Changing a minibinder against an M67 family metallopeptidase

The target is an M67 family metallopeptidase from Gemmatimonadota.

Target sequence: MRIPASAFELIRGETERAYPHECCGALLGRLRDGAAREVVRVVPLANARASERERRYLIEPGTIRALDEQARADGLEILGFYHSHPEHAPLPSAFDGEHAWPWYTYLIVAVRNGVAGEARAWVLAGDRTRFQAEELVILQEAT

Starting binder sequence: NMSRKEIFEKALREAEKLAKEMGYSEEEIKEILESFEELYKEYEDWEDIADEAYKEYGMVARSLVAPIKAIFEAQ

Computed backbone of the complex, before any changes:
Amino acid sequence: MRIPASAFELIRGETERAYPHECCGALLGRLRDGAAREVVRVVPLANARASERERRYLIEPGTIRALDEQARADGLEILGFYHSHPEHAPLPSAFDGEHAWPWYTYLIVAVRNGVAGEARAWVLAGDRTRFQAEELVILQEAT
Amino acid sequence: NMSRKEIFEKALREAEKLAKEMGYSEEEIKEILESFEELYKEYEDWEDIADEAYKEYGMVARSLVAPIKAIFEAQ
């Protein structure tokens, strides 16, 4: 997944502001040559269970379908989603695997002591048995 | 050796579970899977099948390609 540095910093800022709670959102963009996933727009989404002890993120399916329809009208598509892991590594949990959709990129941002740390990109295998690491490229932008 | 009908029915069960999680009705899911079957006859590349299905059905088509492909290729 290729993401502009400005968009990546917006995600990191949100993960810090939400700490100690998980935050989440959608990654909108375009498929490029060789099926490269290029992020154009970040859409923060409300975590309906921010008070839950287990720190789970949930995105309602109706919200995601509506976002997909709007993205396609704008010439974009959903490429994936992001969420934060407060005090945990940027590795998919069992809960992430149970609620993930094949094909989509899952960008996980670790947040330690309220500071955004390492981020990793993952894609759930088509049999939904395991995540595979995806290369994450932060694009430098002209100022 | 599964028949094409048996492969389609197996793919339907997996896709039904996944597409319900994404907010699709049983009728929508059935229509989408029938479209995949027709595309599989016309296109040889799963990337082309995915792109054509995405044009009509949106994001759900992206998630269904990999499990459908796995079921077809396991036979």

All structures and binding changes described here are computational predictions, not experimental observations.

The first mutant carries K10L, in the binder's first helix, where Lys10 has no lasting contact with the target. Predicted binding is about the same. Leucine makes no steady contact either, so the starting design remains the incumbent, the best design so far.

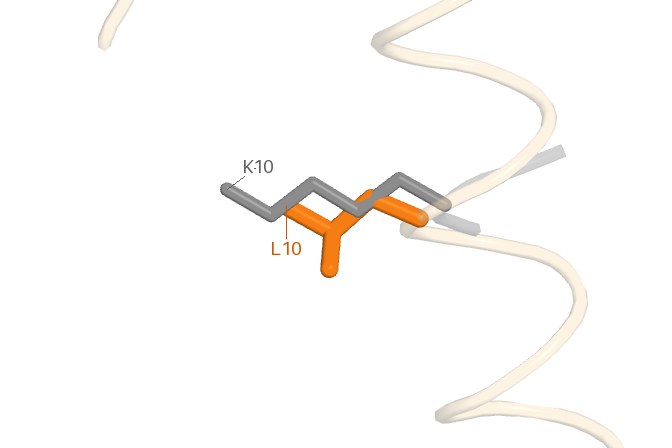
K10L, with the old side chain in gray and the new one in orange; target residues, blue in the close-ups, are too distant to appear here. In every panel, a dashed line is a polar contact in that particular model; some don't hold up in repeat predictions, and the text doesn't count them.

The next mutant combines M22H, M59R and S63I. The binder's Met22 rests on target Trp101, and its Ser63 hydrogen-bonds to the backbone of target Pro102. Its Met59 lies against target Ile64, Asp68, Ile78, Trp101 and Tyr104, with backbone hydrogen bonds to Asp68 and Tyr104. The mutant is predicted to bind far more weakly, and no reliable bound structure emerges. A charge in the largely nonpolar site at 59 or a lost hydrogen bond at 63 could be responsible, but the changes cannot be separated.

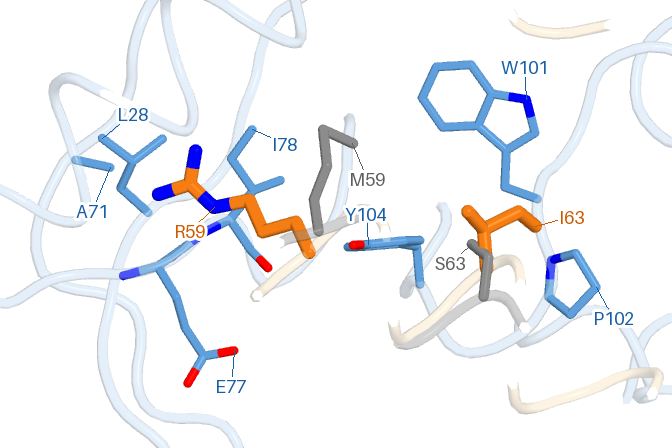
M59R and S63I overlaid on the incumbent's pose, near target Ile78, Trp101, Pro102 and Tyr104.

E56D, M59S and V60L come together. The binder's Glu56 only grazes target Arg72 and its Val60 grazes target Tyr104, while Met59 makes the broad contacts just described. This mutant is predicted to bind more tightly and becomes the incumbent. Asp56 still grazes Arg72, Leu60 has no steady partner, and Ser59 retains its packing and backbone hydrogen bond with Asp68. The binder's Arg62 no longer leans on Tyr104. These thinner contacts do not explain the gain, though a smaller residue at 59 may let the fourth helix settle more comfortably.

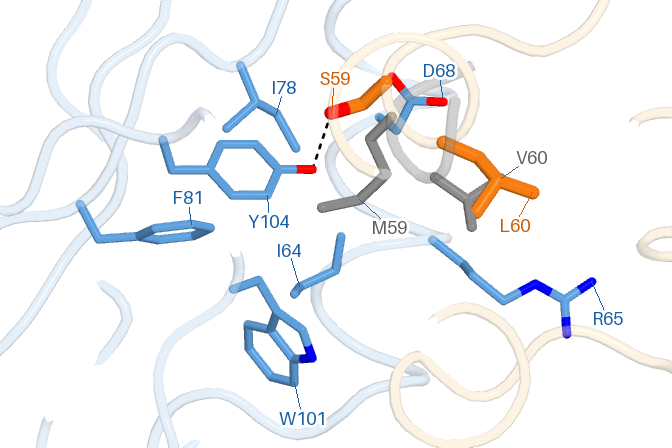
M59S and V60L, with target Ile64, Asp68, Ile78, Trp101 and Tyr104.

S63K replaces a fourth-helix serine that hydrogen-bonds to the backbone of target Pro102 and sits against target Tyr104. The model predicts much weaker binding. Lysine touches and hydrogen-bonds to Tyr104, but the Pro102 bond is gone. Binder Leu18 also leaves Pro102, and binder Glu21 loses its salt bridge to target Arg128. The long side chain probably shifts the binder out of place.

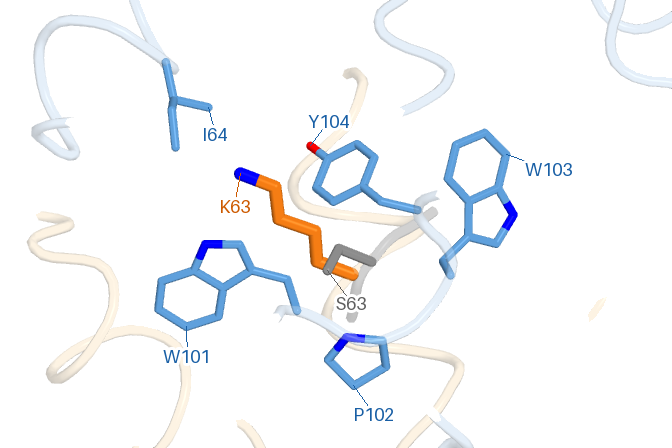
S63K beside target Trp101, Pro102, Trp103 and Tyr104.

S59N enlarges the binder serine that touches target Asp68 and bonds to it through the backbone. The mutant is predicted to bind more weakly. Asparagine keeps those interactions and also reaches target Ile78 and Tyr104, but its larger amide may fit poorly among them. Serine stays.

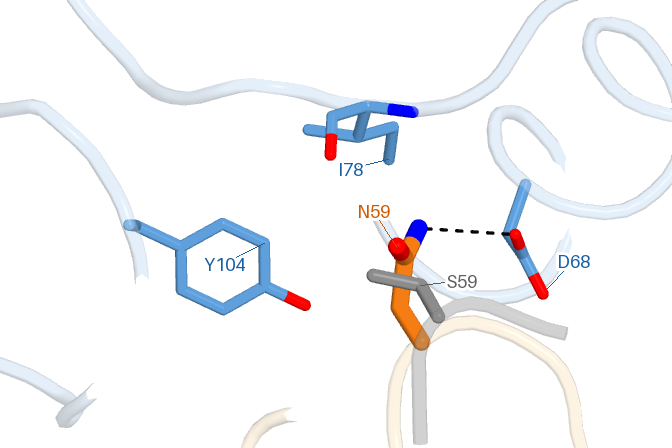
S59N among target Asp68, Ile78 and Tyr104.

P67V changes a fourth-helix proline that just brushes target Pro102 and Gly126. Tighter binding is predicted, making this the incumbent. Valine packs against Pro102, and binder Ser59 gains a backbone hydrogen bond to target Tyr104. Proline lacks the backbone NH that helical hydrogen bonding uses, so replacing it may steady the helix as well as add a nonpolar contact.

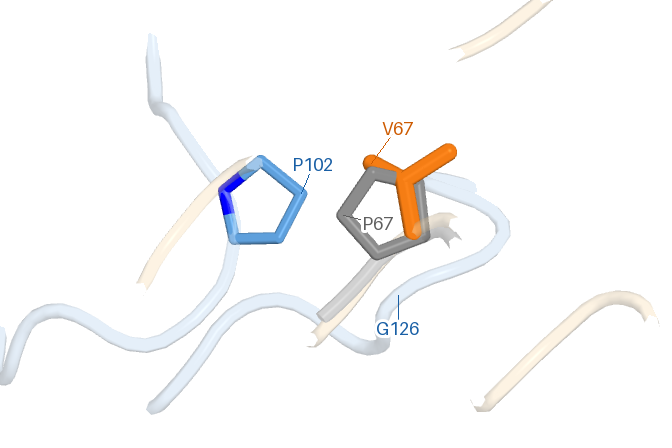
P67V near target Pro102 and Gly126.

The following mutant has L18F, E47D and A66T. Binder Leu18 lies on target Trp101 and Pro102, Glu47 skims target Ala35, and Ala66 skims target Pro102, Trp103 and Gly126. It is predicted to bind more weakly and is dropped. Phe18 keeps Trp101 but trades Pro102 for target Arg128, Asp47 has no steady contact, and Thr66 presses on Pro102. Added bulk around this target loop may be the cost, though no change is isolated.

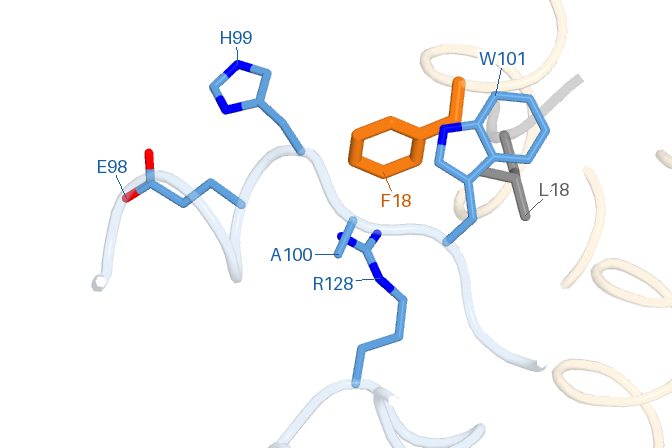
L18F, with the incumbent overlaid on the mutant's pose, near target His99, Trp101 and Arg128.

L60E puts an acid where the binder's leucine hardly reaches target Tyr104. The mutant is predicted to bind more tightly and takes over as the incumbent. Glu60 forms a salt bridge with target Arg65, packs against target Ile64, Arg65 and Trp101, and makes a backbone hydrogen bond to Tyr104. Binder Glu28 gives up its own bridge to Arg65. Glutamate likely suits this spot because its carbon stem can lie on nonpolar surface while its tip meets the positive charge.

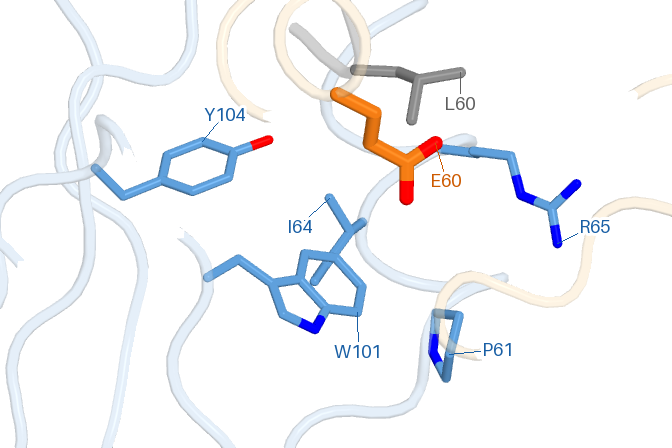
L60E with target Ile64, Arg65, Trp101 and Tyr104.

G23T, Y54M and A66V are tested together. Binder Gly23, in a loop, is in slight contact with target Arg65, as Ala66 is with target Pro102, Trp103 and Gly126. Tyr54, in the binder's third helix, packs against target Arg72 and Glu77 and hydrogen-bonds with Arg72 and the backbone of target Leu76. Predicted binding is far weaker, with no trustworthy pose. Losing the tyrosine's ring and hydroxyl is a plausible cause, but either branched replacement could contribute.

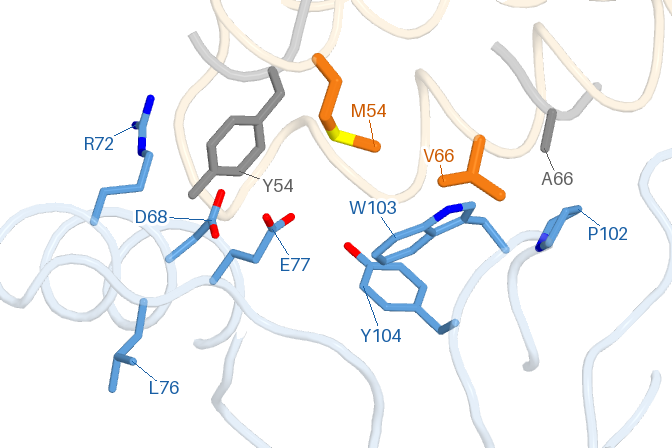
Y54M and A66V overlaid on the incumbent's pose, with target Arg72, Leu76, Glu77, Pro102 and Trp103.

E34K reverses a charge in the binder's second helix, where Glu34 has no stable target partner. Binding is predicted to be essentially unchanged. Lysine finds no partner either, and the incumbent stands.

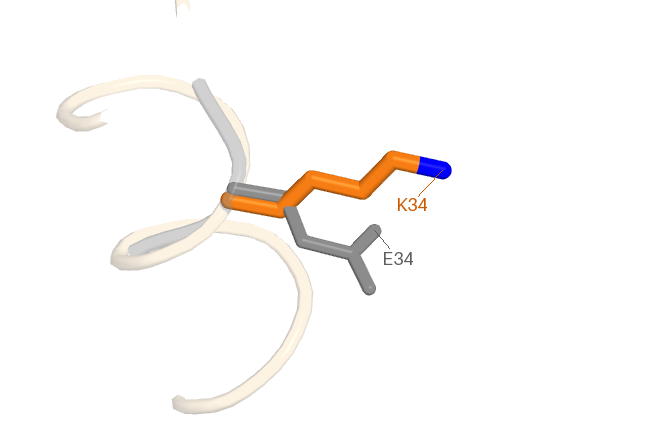
E34K, with no target residue near enough to draw.

Next come M22E, K55V and E60R. Binder Met22 covers target Trp101 and bonds through its backbone to target Arg65, Lys55 grazes target Arg72, and Glu60 holds its salt bridge to Arg65. The mutant is predicted to bind much more weakly. Glu22 still touches Trp101, Val55 makes a backbone bond to Arg72, and Arg60 keeps contact with Trp101 and target Tyr104. However, the Arg65 bridge disappears, as does the one between binder Glu21 and target Arg128. Binder Ser59 swaps a hydrogen bond to Tyr104 for one to the backbone of target Ile78. Placing a positive charge near Arg65 is a likely contributor.

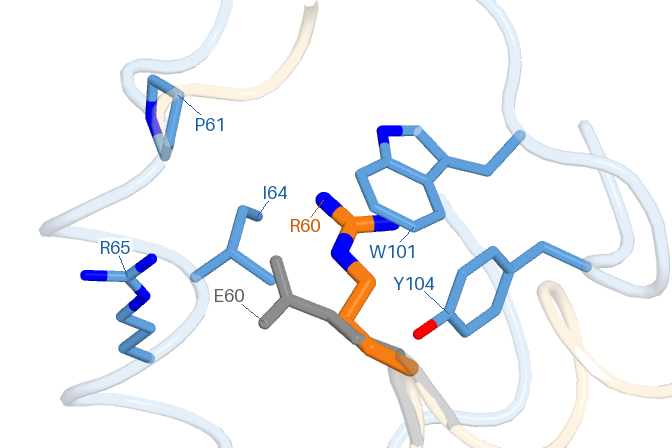
E60R near target Ile64, Arg65, Trp101 and Tyr104.

K10L is now tried in the current incumbent, whose Lys10 still has no steady target contact. Predicted binding again stays level. Leucine likewise engages nothing, and the change is not kept.

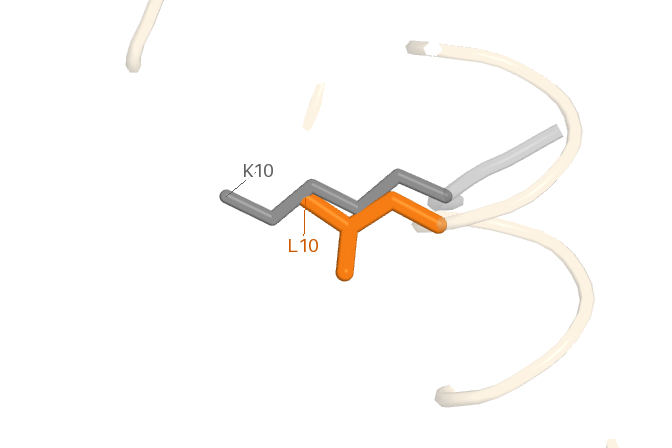
K10L, without any target residue in drawing range.

S59M restores the binder's original methionine. By now Ser59 makes backbone hydrogen bonds to target Asp68 and Tyr104, and its side chain both touches and hydrogen-bonds to Tyr104. The prediction is weaker binding. Methionine keeps the backbone bonds and spreads over target Ile64, Asp68, Ile78, Phe81, Trp101 and Tyr104, but loses the side-chain bond. Nearby contacts shift: binder Leu18 moves from Trp101 to target Pro102, and binder Tyr24 leaves target Arg65. Together with the asparagine result, this suggests that a small residue seats the binder better than one that touches more.

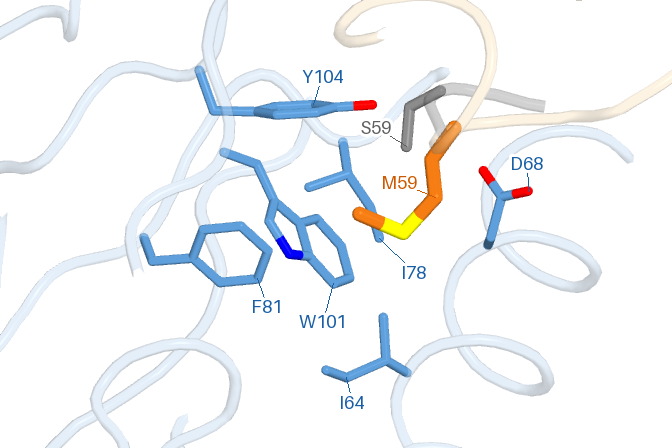
S59M among target Ile64, Asp68, Ile78, Phe81, Trp101 and Tyr104.

Another mutant joins E21Q, Y54Q and S59V. Binder Glu21 forms the salt bridge to target Arg128, Tyr54 engages target Arg72, Leu76 and Glu77, and Ser59 bonds to target Asp68 and Tyr104. It is predicted to bind far more weakly. Gln21 offers hydrogen bonds to Arg128 and the backbone of target Glu98, while Gln54 scarcely reaches Arg72 and Glu77. Val59 packs against Asp68, Tyr104 and target Ile78 but has no hydroxyl to bond with, and binder Glu60 loses its hold on Tyr104 and target Ile64. Any of these losses could matter.

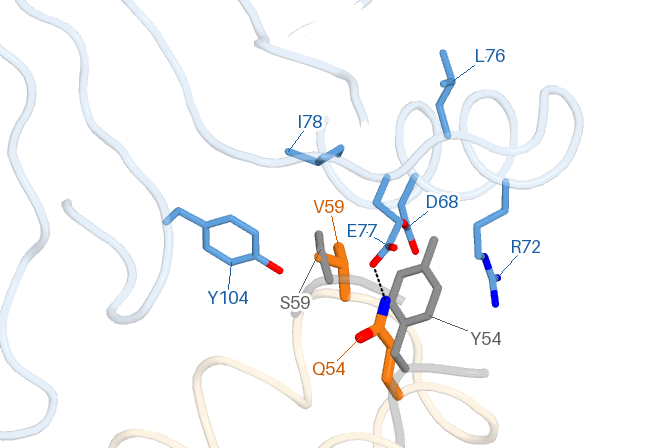
S59V and Y54Q, with target Asp68, Arg72, Glu77, Ile78 and Tyr104.

E21Q also appears alongside Y24N and A70L. Binder Glu21 pairs with target Arg128, Tyr24 lies against target Arg65, and Ala70 meets target Gly126. Much weaker binding is predicted. Gln21 keeps only an uncharged hydrogen bond to Arg128, Asn24 nearly loses Arg65, and Leu70 extends to target Asp127. Binder Glu60 pulls away from target Ile64, Trp101 and Tyr104. Looser holds on both arginines may explain the drop, though crowding at 70 is also possible.

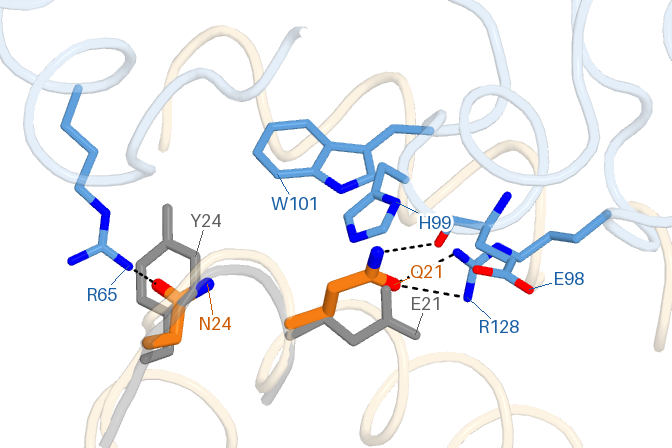
E21Q and Y24N, with target Arg65, Trp101 and Arg128.

M22L alters the binder methionine that packs against target Trp101 and bonds through its backbone to target Arg65. The mutant is predicted to bind about as well as the incumbent and is not adopted. Leucine preserves both interactions, although binder Tyr54 loses its bond to target Leu76 and binder Glu60 leaves Trp101. Either nonpolar side chain seems adequate here.

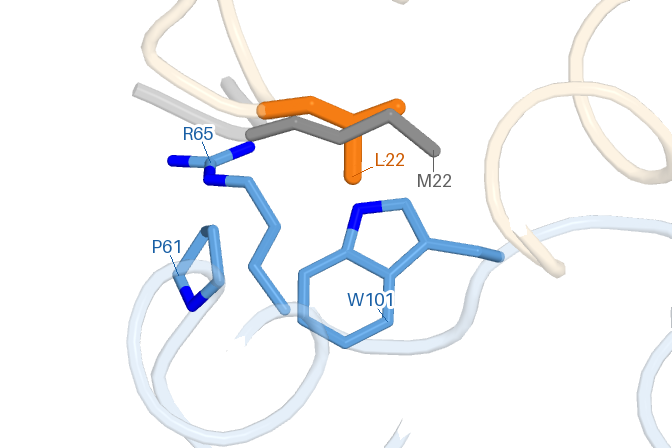
M22L beside target Pro61, Arg65 and Trp101.

G23Y adds a ring to the binder's loop, where glycine only brushes target Arg65. Predicted binding hardly moves, so the incumbent stays. Tyrosine reaches target Pro61, a contact that apparently brings no net benefit.

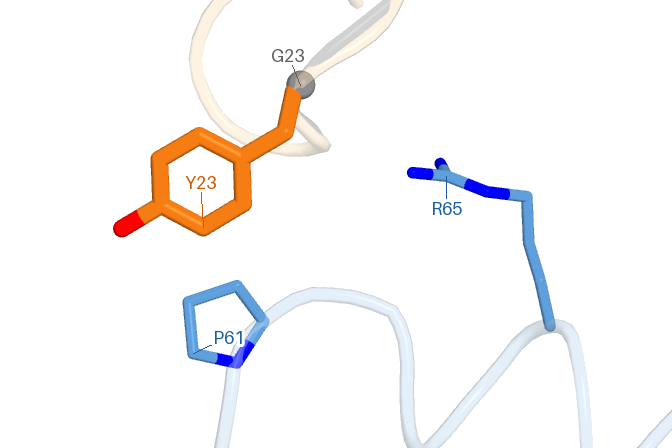
G23Y near target Pro61 and Arg65.

The best design overall is the incumbent established by L60E. It differs from the start by E56D, M59S, V60E and P67V, has a confidently modelled interface, and is predicted to bind far more tightly than the starting design.

Final binder sequence: NMSRKEIFEKALREAEKLAKEMGYSEEEIKEILESFEELYKEYEDWEDIADEAYKDYGSEARSLVAVIKAIFEAQ

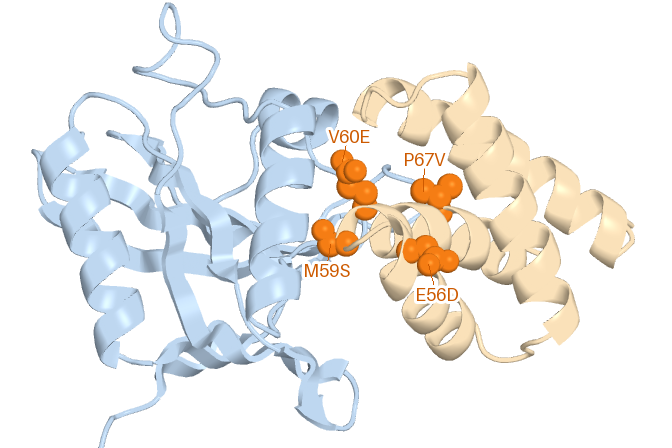
The final complex, with the target in pale blue, the binder in pale orange and the changed side chains as orange spheres.

For this target, the predictions favor a binder whose fourth helix fits closely against the target's Trp101 to Tyr104 loop. Single changes support a small serine at binder position 59 beside target Asp68 and Tyr104, glutamate at 60 facing target Arg65, serine at 63 bonding to target Pro102, and valine in place of proline at 67. They argue against asparagine or methionine at 59 and lysine at 63, while methionine and leucine at 22 both serve against Trp101.

Less directly, the predictions favor keeping binder Leu18 on target Trp101, Glu21 paired with target Arg128, Tyr24 on target Arg65, Tyr54 against target Arg72 and Glu77, and small residues at 66 and 70. These positions changed only in combinations, as did the charge reversal at 60, which looks best avoided. Binder Arg62 bridges to target Glu77 but was never varied. Changes away from the interface, at 10 and 34, offer no predicted gain, and extra bulk is not favored simply because it touches more of the target.